Designing a minibinder for KhpA

The target is the RNA-binding protein KhpA from the Microgenomates group.

Target sequence: MLNLTKYLVSNLVDHPESVLVTENIDESNTHLISITVDPVDMGKVIGKGGKIINAIRELVKVKAIKQGLRVRVMLTDQNQTDSSFPSAPPATLPENE

Starting binder: SSDLVKEIYRLADEIEKKFGDEAEPSVFIIRMVIKNPGVPVEQLKELLEVVKDLKEYLDKKNN

Structure prediction before any mutation:
Amino acid sequence: MLNLTKYLVSNLVDHPESVLVTENIDESNTHLISITVDPVDMGKVIGKGGKIINAIRELVKVKAIKQGLRVRVMLTDQNQTDSSFPSAPPATLPENE
Amino acid sequence: SSDLVKEIYRLADEIEKKFGDEAEPSVFIIRMVIKNPGVPVEQLKELLEVVKDLKEYLDKKNN
């Protein structure tokens, strides 16, 4: 999953050299995929209405399902969390907007 | 390598036609990735499988 995630993100950004993807397993056996990008590239990875980051989550989730794994994808910049990512807006999950 | 790229494009077009706006951001990412000529063949093979699995996932999700 690391290679897929890094591959997808690196093709979306202006600074692929700053892309860092890490994978950790939490206490619930969920694979946490953490994506770090240059702050100037955050908008490209998020996309309008969060559509791009949600699509990245969906592609990674599809691969994880085939491997029988639970996955969660997080996007951060180099120096702060994504506090501007509301969990309530439409189209942030694989459901309807 | 051009055969893999061609098939990924074909499947991306099929997915976009069938699922419309729901698939649009995923298809955008897929097309951006395969536009890059330096993609290793093993990555293209993995992407093709993910695109096939995306189609099946969307099919189940939308009934």

All structures here are computed, and every effect on binding is a prediction that no experiment has checked.

1. V39T changes a binder loop residue that rests against the target's Y7. The mutant ranks better than the starting design and becomes the template, the best design so far, on which further substitutions are made. Threonine keeps the contact, and the backbone of the binder's V33 gains a hydrogen bond to Y7. A similarly shaped but more polar side chain may suit this loop.

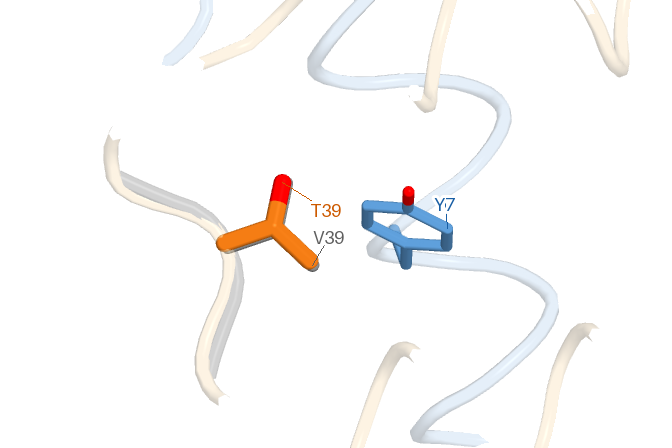
V39T beside target Y7, with the old side chain in gray, the new one in orange and the target in blue. Only one of the repeated predictions is pictured each time, with dashes for its possible hydrogen bonds; the discussion ignores those that don't recur across predictions.

2. V50I enlarges a valine in the binder's third helix that touches the target's L4, L59 and K63. It ranks worse, so the template stays. Isoleucine keeps only L4, and the binder's S26 and V33 lose hydrogen bonds to the target. The extra carbon on this stiff, branched side chain may fit poorly, shifting the binder.

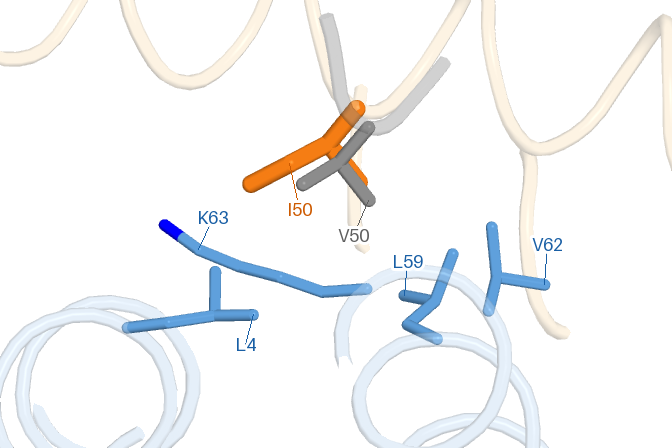
V50I with target L4, L59, V62 and K63.

3. M32R+Q43M replaces a second-helix methionine that grazes the target's N11 and L12, and a third-helix glutamine lying against its Y7. Predicted binding improves, making this the template. R32 hydrogen-bonds to the backbone of N11, while M43 spreads across N3, L4 and Y7, as suits a flexible, nonpolar chain. The binder's P40 takes over from T39 against Y7. Either substitution could explain the gain.

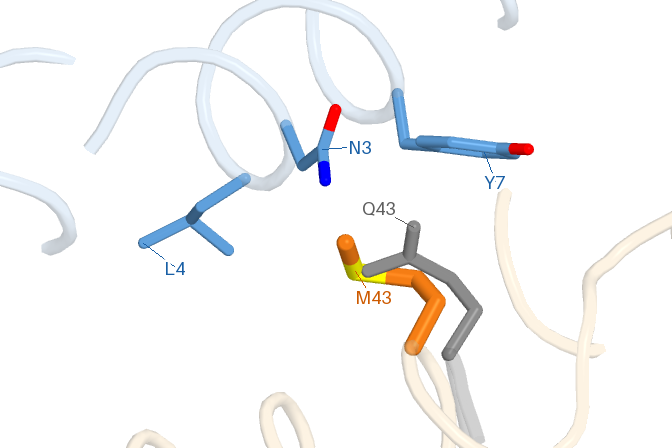
Q43M with target N3, L4 and Y7.

4. E7Q+S26P+V33A alters the binder's E7, which has no lasting target contact; S26, which hydrogen-bonds to the target's E58 and touches L59; and V33, which meets L8 and N11. The ranking hardly moves, and the template is kept. Proline gives up the hydrogen bond but lies against A55 and L59, while alanine touches only Y7. New contacts from the binder's I29 and N36 may offset the losses.

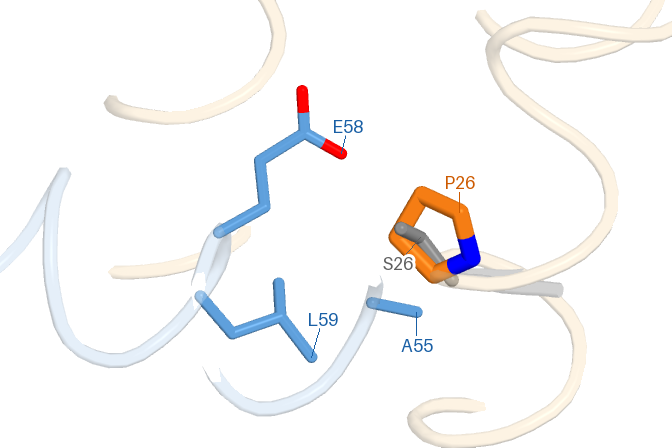
S26P with target A55, E58 and L59.

5. M43W+L54R swaps the methionine covering the target's N3, L4 and Y7, and a third-helix leucine against its E58 and L59. This mutant ranks far worse and is dropped. Tryptophan keeps the same partners and arginine adds a salt bridge to E58, but the binder's S26 and Y57 lose hold of that glutamate. Placing a charge against nonpolar L59 may be costly, though tryptophan's bulk could also be responsible.

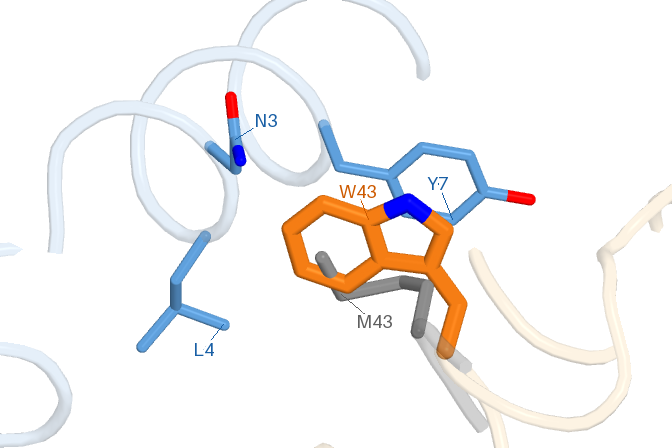
M43W with target N3, L4 and Y7.

6. V50L returns to the valine that meets the target's L4, L59 and K63. It ranks about level with the template, which stays. Leucine holds L4 and L59 and trades K63 for V62, while the binder's E46 loses its salt bridge to K63. Branching farther from the backbone, leucine seems to fit more easily than isoleucine, with gains and losses balancing out.

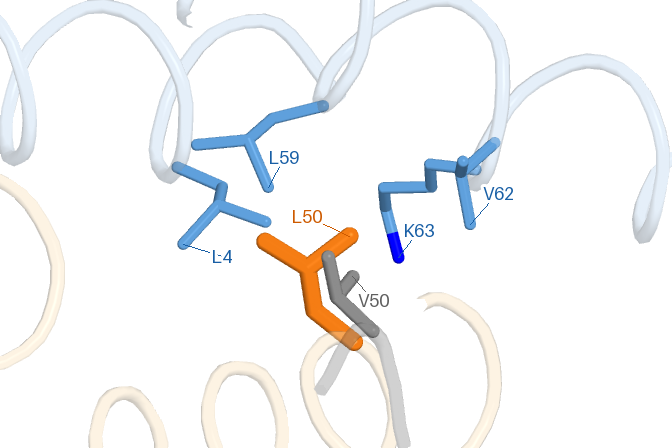
V50L with target L4, L59, V62 and K63.

7. S2F+A12L+V50L combines that same substitution with two in the binder's first helix, where neither old residue steadily touches the target. The trio is predicted to boost binding and becomes the template. L50 again meets the target's L4, L59 and V62; the binder's Y57 now reaches I65, and its K61 forms a salt bridge with E58. Since V50L alone made little difference, the first-helix changes probably contribute. Neither makes a lasting target contact, so they may act through the binder's own packing.

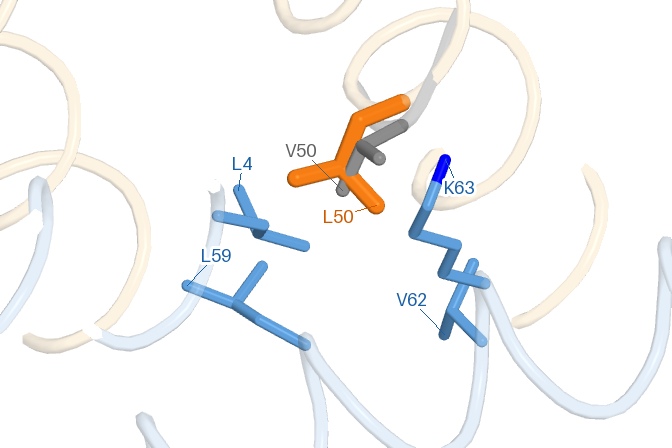
V50L, as part of the triple mutant, with target L4, L59, V62 and K63.

8. R32Q+L54V shortens the arginine bonded to the backbone of the target's N11 and the leucine resting on its L59. The pair ranks worse and is set aside. Glutamine touches N11 without the hydrogen bond, valine only brushes L59 and V62, and the binder's Y57 and K61 lose their new contacts. Both replacements may lack the necessary reach.

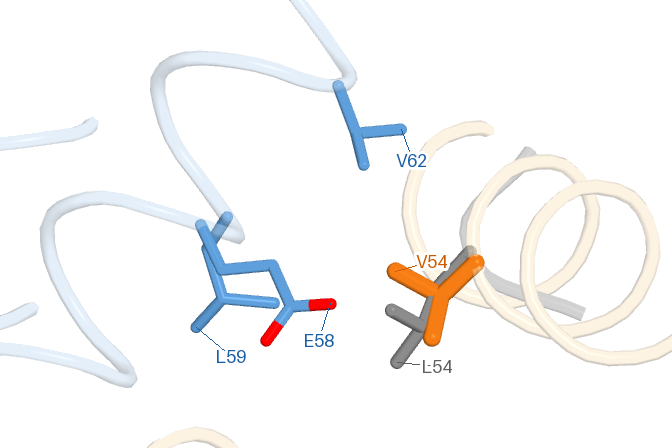
L54V with target E58, L59 and V62.

9. L50Y puts an aromatic ring where leucine sits among the target's L4, L59 and V62. Predicted binding falls sharply, and the template stands. Tyrosine retains L4 and L59, but the binder's I30 and L54 both come away from L59, and the salt bridge from its E46 to K63 breaks. The ring is probably too large, wedging its neighbors off the surface.

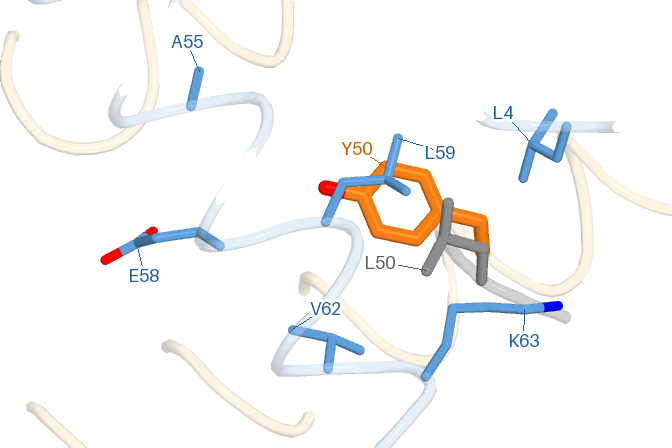
L50Y with target L4, A55, E58, L59, V62 and K63.

10. S26P+R32Q+E56D changes the serine against the target's L59, the arginine bonded to its N11, and a third-helix glutamate that skims its K66. The mutant ranks worse and is not kept. Proline adds A55, aspartate has no steady partner, and glutamine again loses the backbone hydrogen bond. Two setbacks sharing R32Q suggest that this bond matters, although neither isolates it.

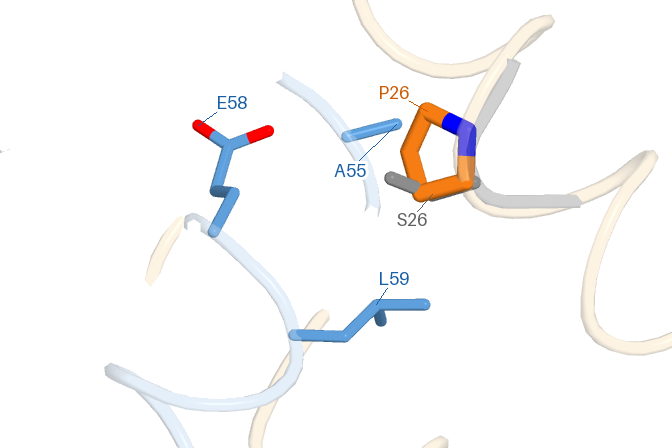
S26P with target A55, E58 and L59.

11. P25A+I34A trims two second-helix residues, a proline touching the target's K51 and an isoleucine with no regular target partner. There is little change in rank, and none to the template. A25 lightly brushes K51, I52 and A55, while A34 stays clear. Neither original side chain appears essential.

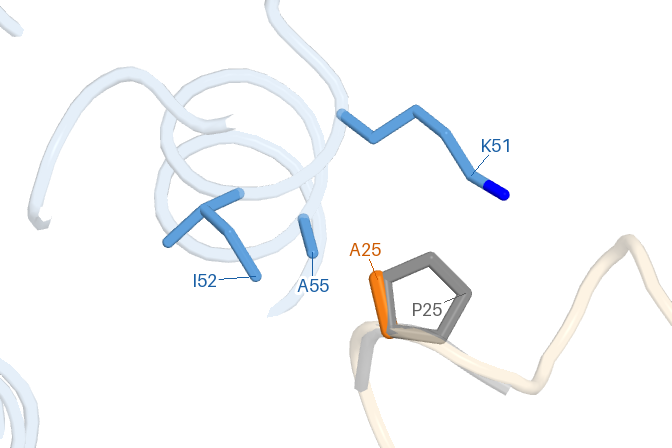
P25A with target K51, I52 and A55.

12. D21P+V33A replaces a loop aspartate with no lasting target contact and the valine against the target's Y7, L8 and N11. The result is roughly a tie, so the template remains. Proline finds no partner and alanine keeps only Y7. The binder's N36 gains a hydrogen bond to Y7 as its E46 loses the K63 salt bridge, part of a reshuffling that seems to even out.

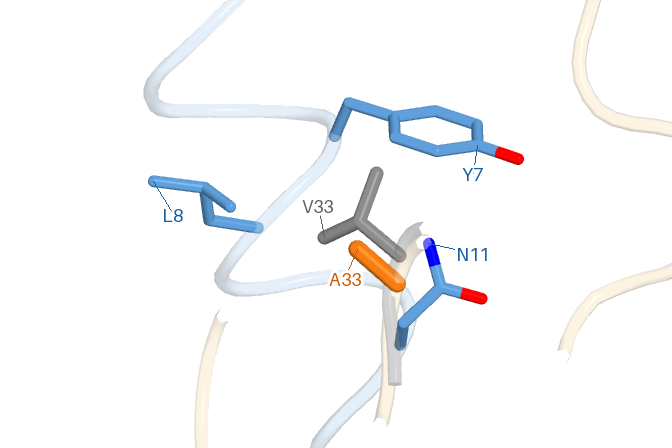
V33A with target Y7, L8 and N11.

13. I30E introduces a charge in the second helix, where isoleucine leans on the target's L59. It ranks far worse and is discarded. The model gives no reliable bound arrangement, so new contacts cannot be described. Burying a carboxylate against leucine would cost it its surrounding water, and might also disturb the binder's fold.

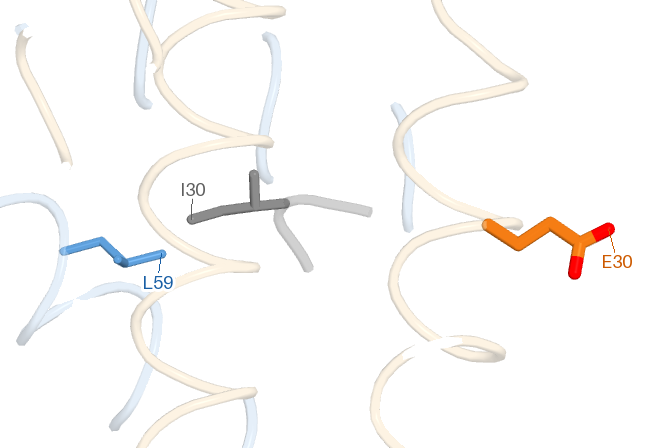
I30E, overlaid on the template's pose, with target L59.

14. L58R changes a third-helix leucine that only grazes the target's E58. The substitution is predicted to diminish binding greatly, leaving the template in place. Arginine forms a salt bridge with E58, but the binder's K61 loses its own. That exchange hardly explains so large a drop; perhaps leucine helps hold the binder's helices together.

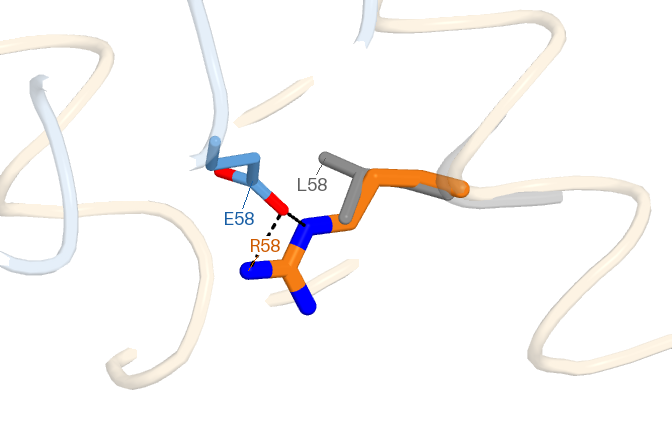
Binder substitution L58R with target E58.

15. D3Y+S26P pairs a first-helix aspartate that has no steady target contact with the serine against the target's L59. This one ranks worse and goes no further. Tyrosine finds no partner, while proline touches A55 and L59 as before. The contacts do not account for the decline, and either substitution could be the cause.

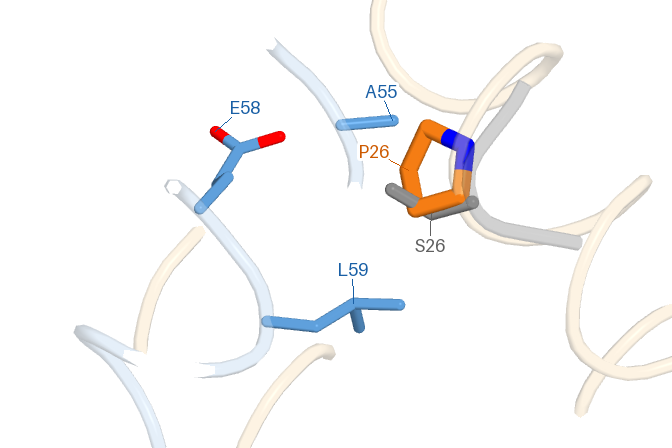
S26P with target A55, E58 and L59.

16. I29L reshapes a second-helix residue nestled among the target's L8, L12, I52 and A55. It ranks much like the template, which is retained. Leucine keeps L12 and A55 and exchanges the other two for I56 and L59. This broad hydrophobic patch apparently accommodates either shape.

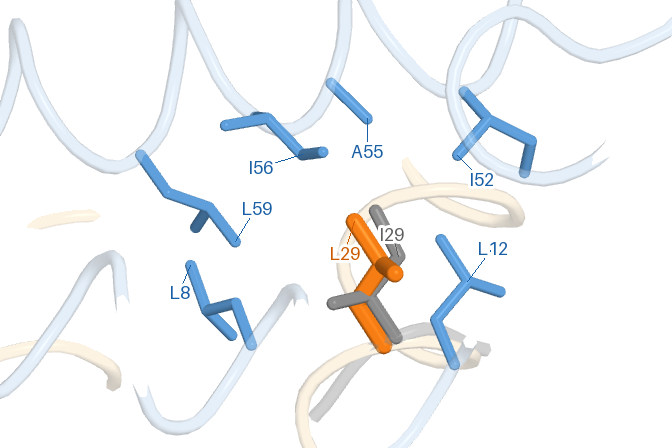
I29L with target L8, L12, I52, A55, I56 and L59.

17. P25A+V33A shrinks the proline against the target's K51 and the valine against its Y7, L8 and N11. Predicted binding is essentially unchanged, and the template carries on. The alanines touch K51 and Y7, respectively. Hydrogen bonds to Y7 from the binder's N36 and T39 may compensate for lost packing and the loss of the K63 salt bridge.

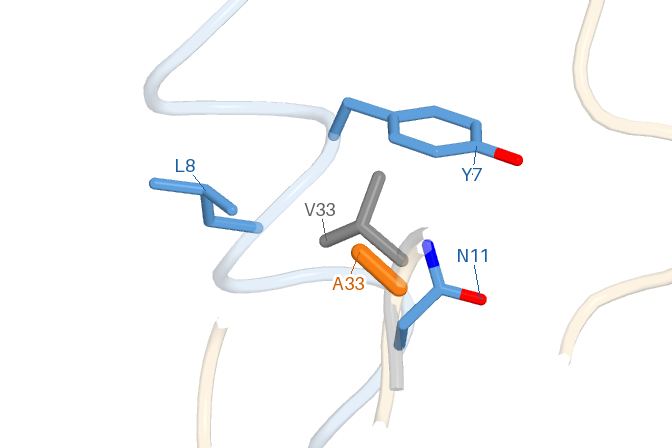
V33A with target Y7, L8 and N11.

18. L50T+L54I+L58H replaces three third-helix leucines: one on the target's L4, L59 and V62, one on L59, and one just brushing E58. The combination ranks far worse and is rejected. T50 hydrogen-bonds to K63 but leaves L59 and V62, I54 keeps L59, and H58 hydrogen-bonds to E58. The polar bonds probably cannot repay the lost hydrophobic packing, though the blame cannot be assigned to one position.

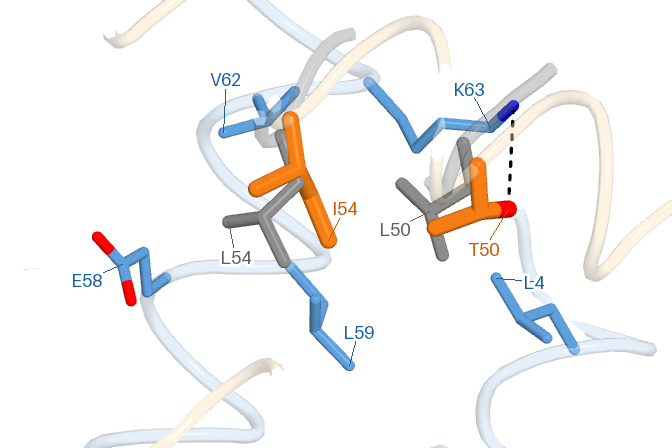
L50T and L54I with target L4, E58, L59, V62 and K63.

19. V33A+I34A trims the valine against the target's Y7, L8 and N11, along with its neighbor, which has no steady target contact. The mutant ranks about the same and does not replace the template. A33 again keeps only Y7, and the binder's N36 and T39 hydrogen-bond to that tyrosine. The nearby loop seems able to make up for a smaller side chain.

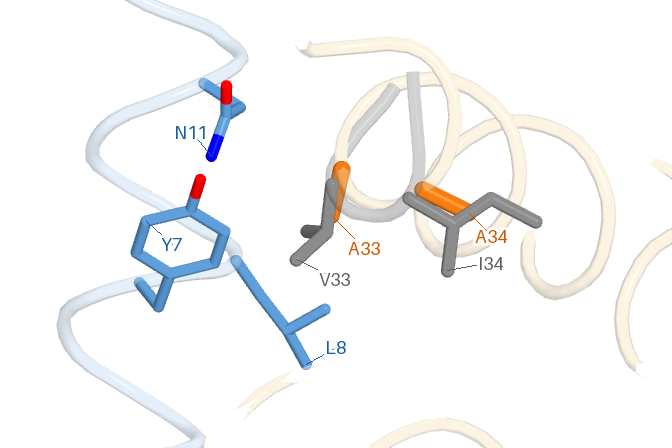
V33A and I34A with target Y7, L8 and N11.

The best design is mutant 7, carrying S2F+A12L+M32R+V39T+Q43M+V50L. It ranks far better than the starting binder, and its interface is predicted with confidence.

Final binder: SFDLVKEIYRLLDEIEKKFGDEAEPSVFIIRRVIKNPGTPVEMLKELLELVKDLKEYLDKKNN

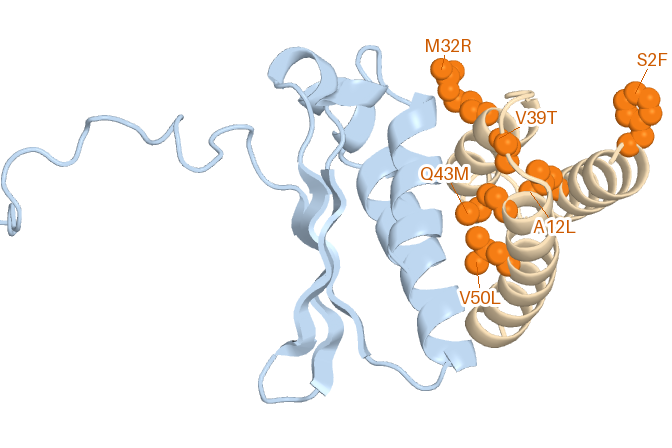
The final complex, with the target in pale blue, the binder in pale orange and side chains that differ from the start as orange spheres.

For KhpA, the predictions favor a hydrophobic center supplied by the binder's second and third helices. Position 29 takes isoleucine or leucine against the patch around the target's L12 and A55, while the binder's I30, L50 and L54 gather around the target's L59. Fit matters at position 50, where valine and leucine do comparably well, isoleucine does worse and tyrosine far worse.

Around that center, the favored binder has M43 across the target's N3, L4 and Y7, threonine at loop position 39, and Y57 against the target's V62 and I65. Polar groups finish the rim: the binder's R32 and N36 hydrogen-bond to the target's N11, and its E46, D53 and K61 pair with the target's K63, K66 and E58, respectively. Binder positions 25, 33 and 34 tolerate alanine, and the first helix may contribute without touching the target.

The predictions argue against glutamate at binder position 30, arginine at 58 and, less conclusively, arginine at 54 or glutamine at 32. Above all, they discourage giving up a well-placed hydrophobic side chain for a new salt bridge or hydrogen bond.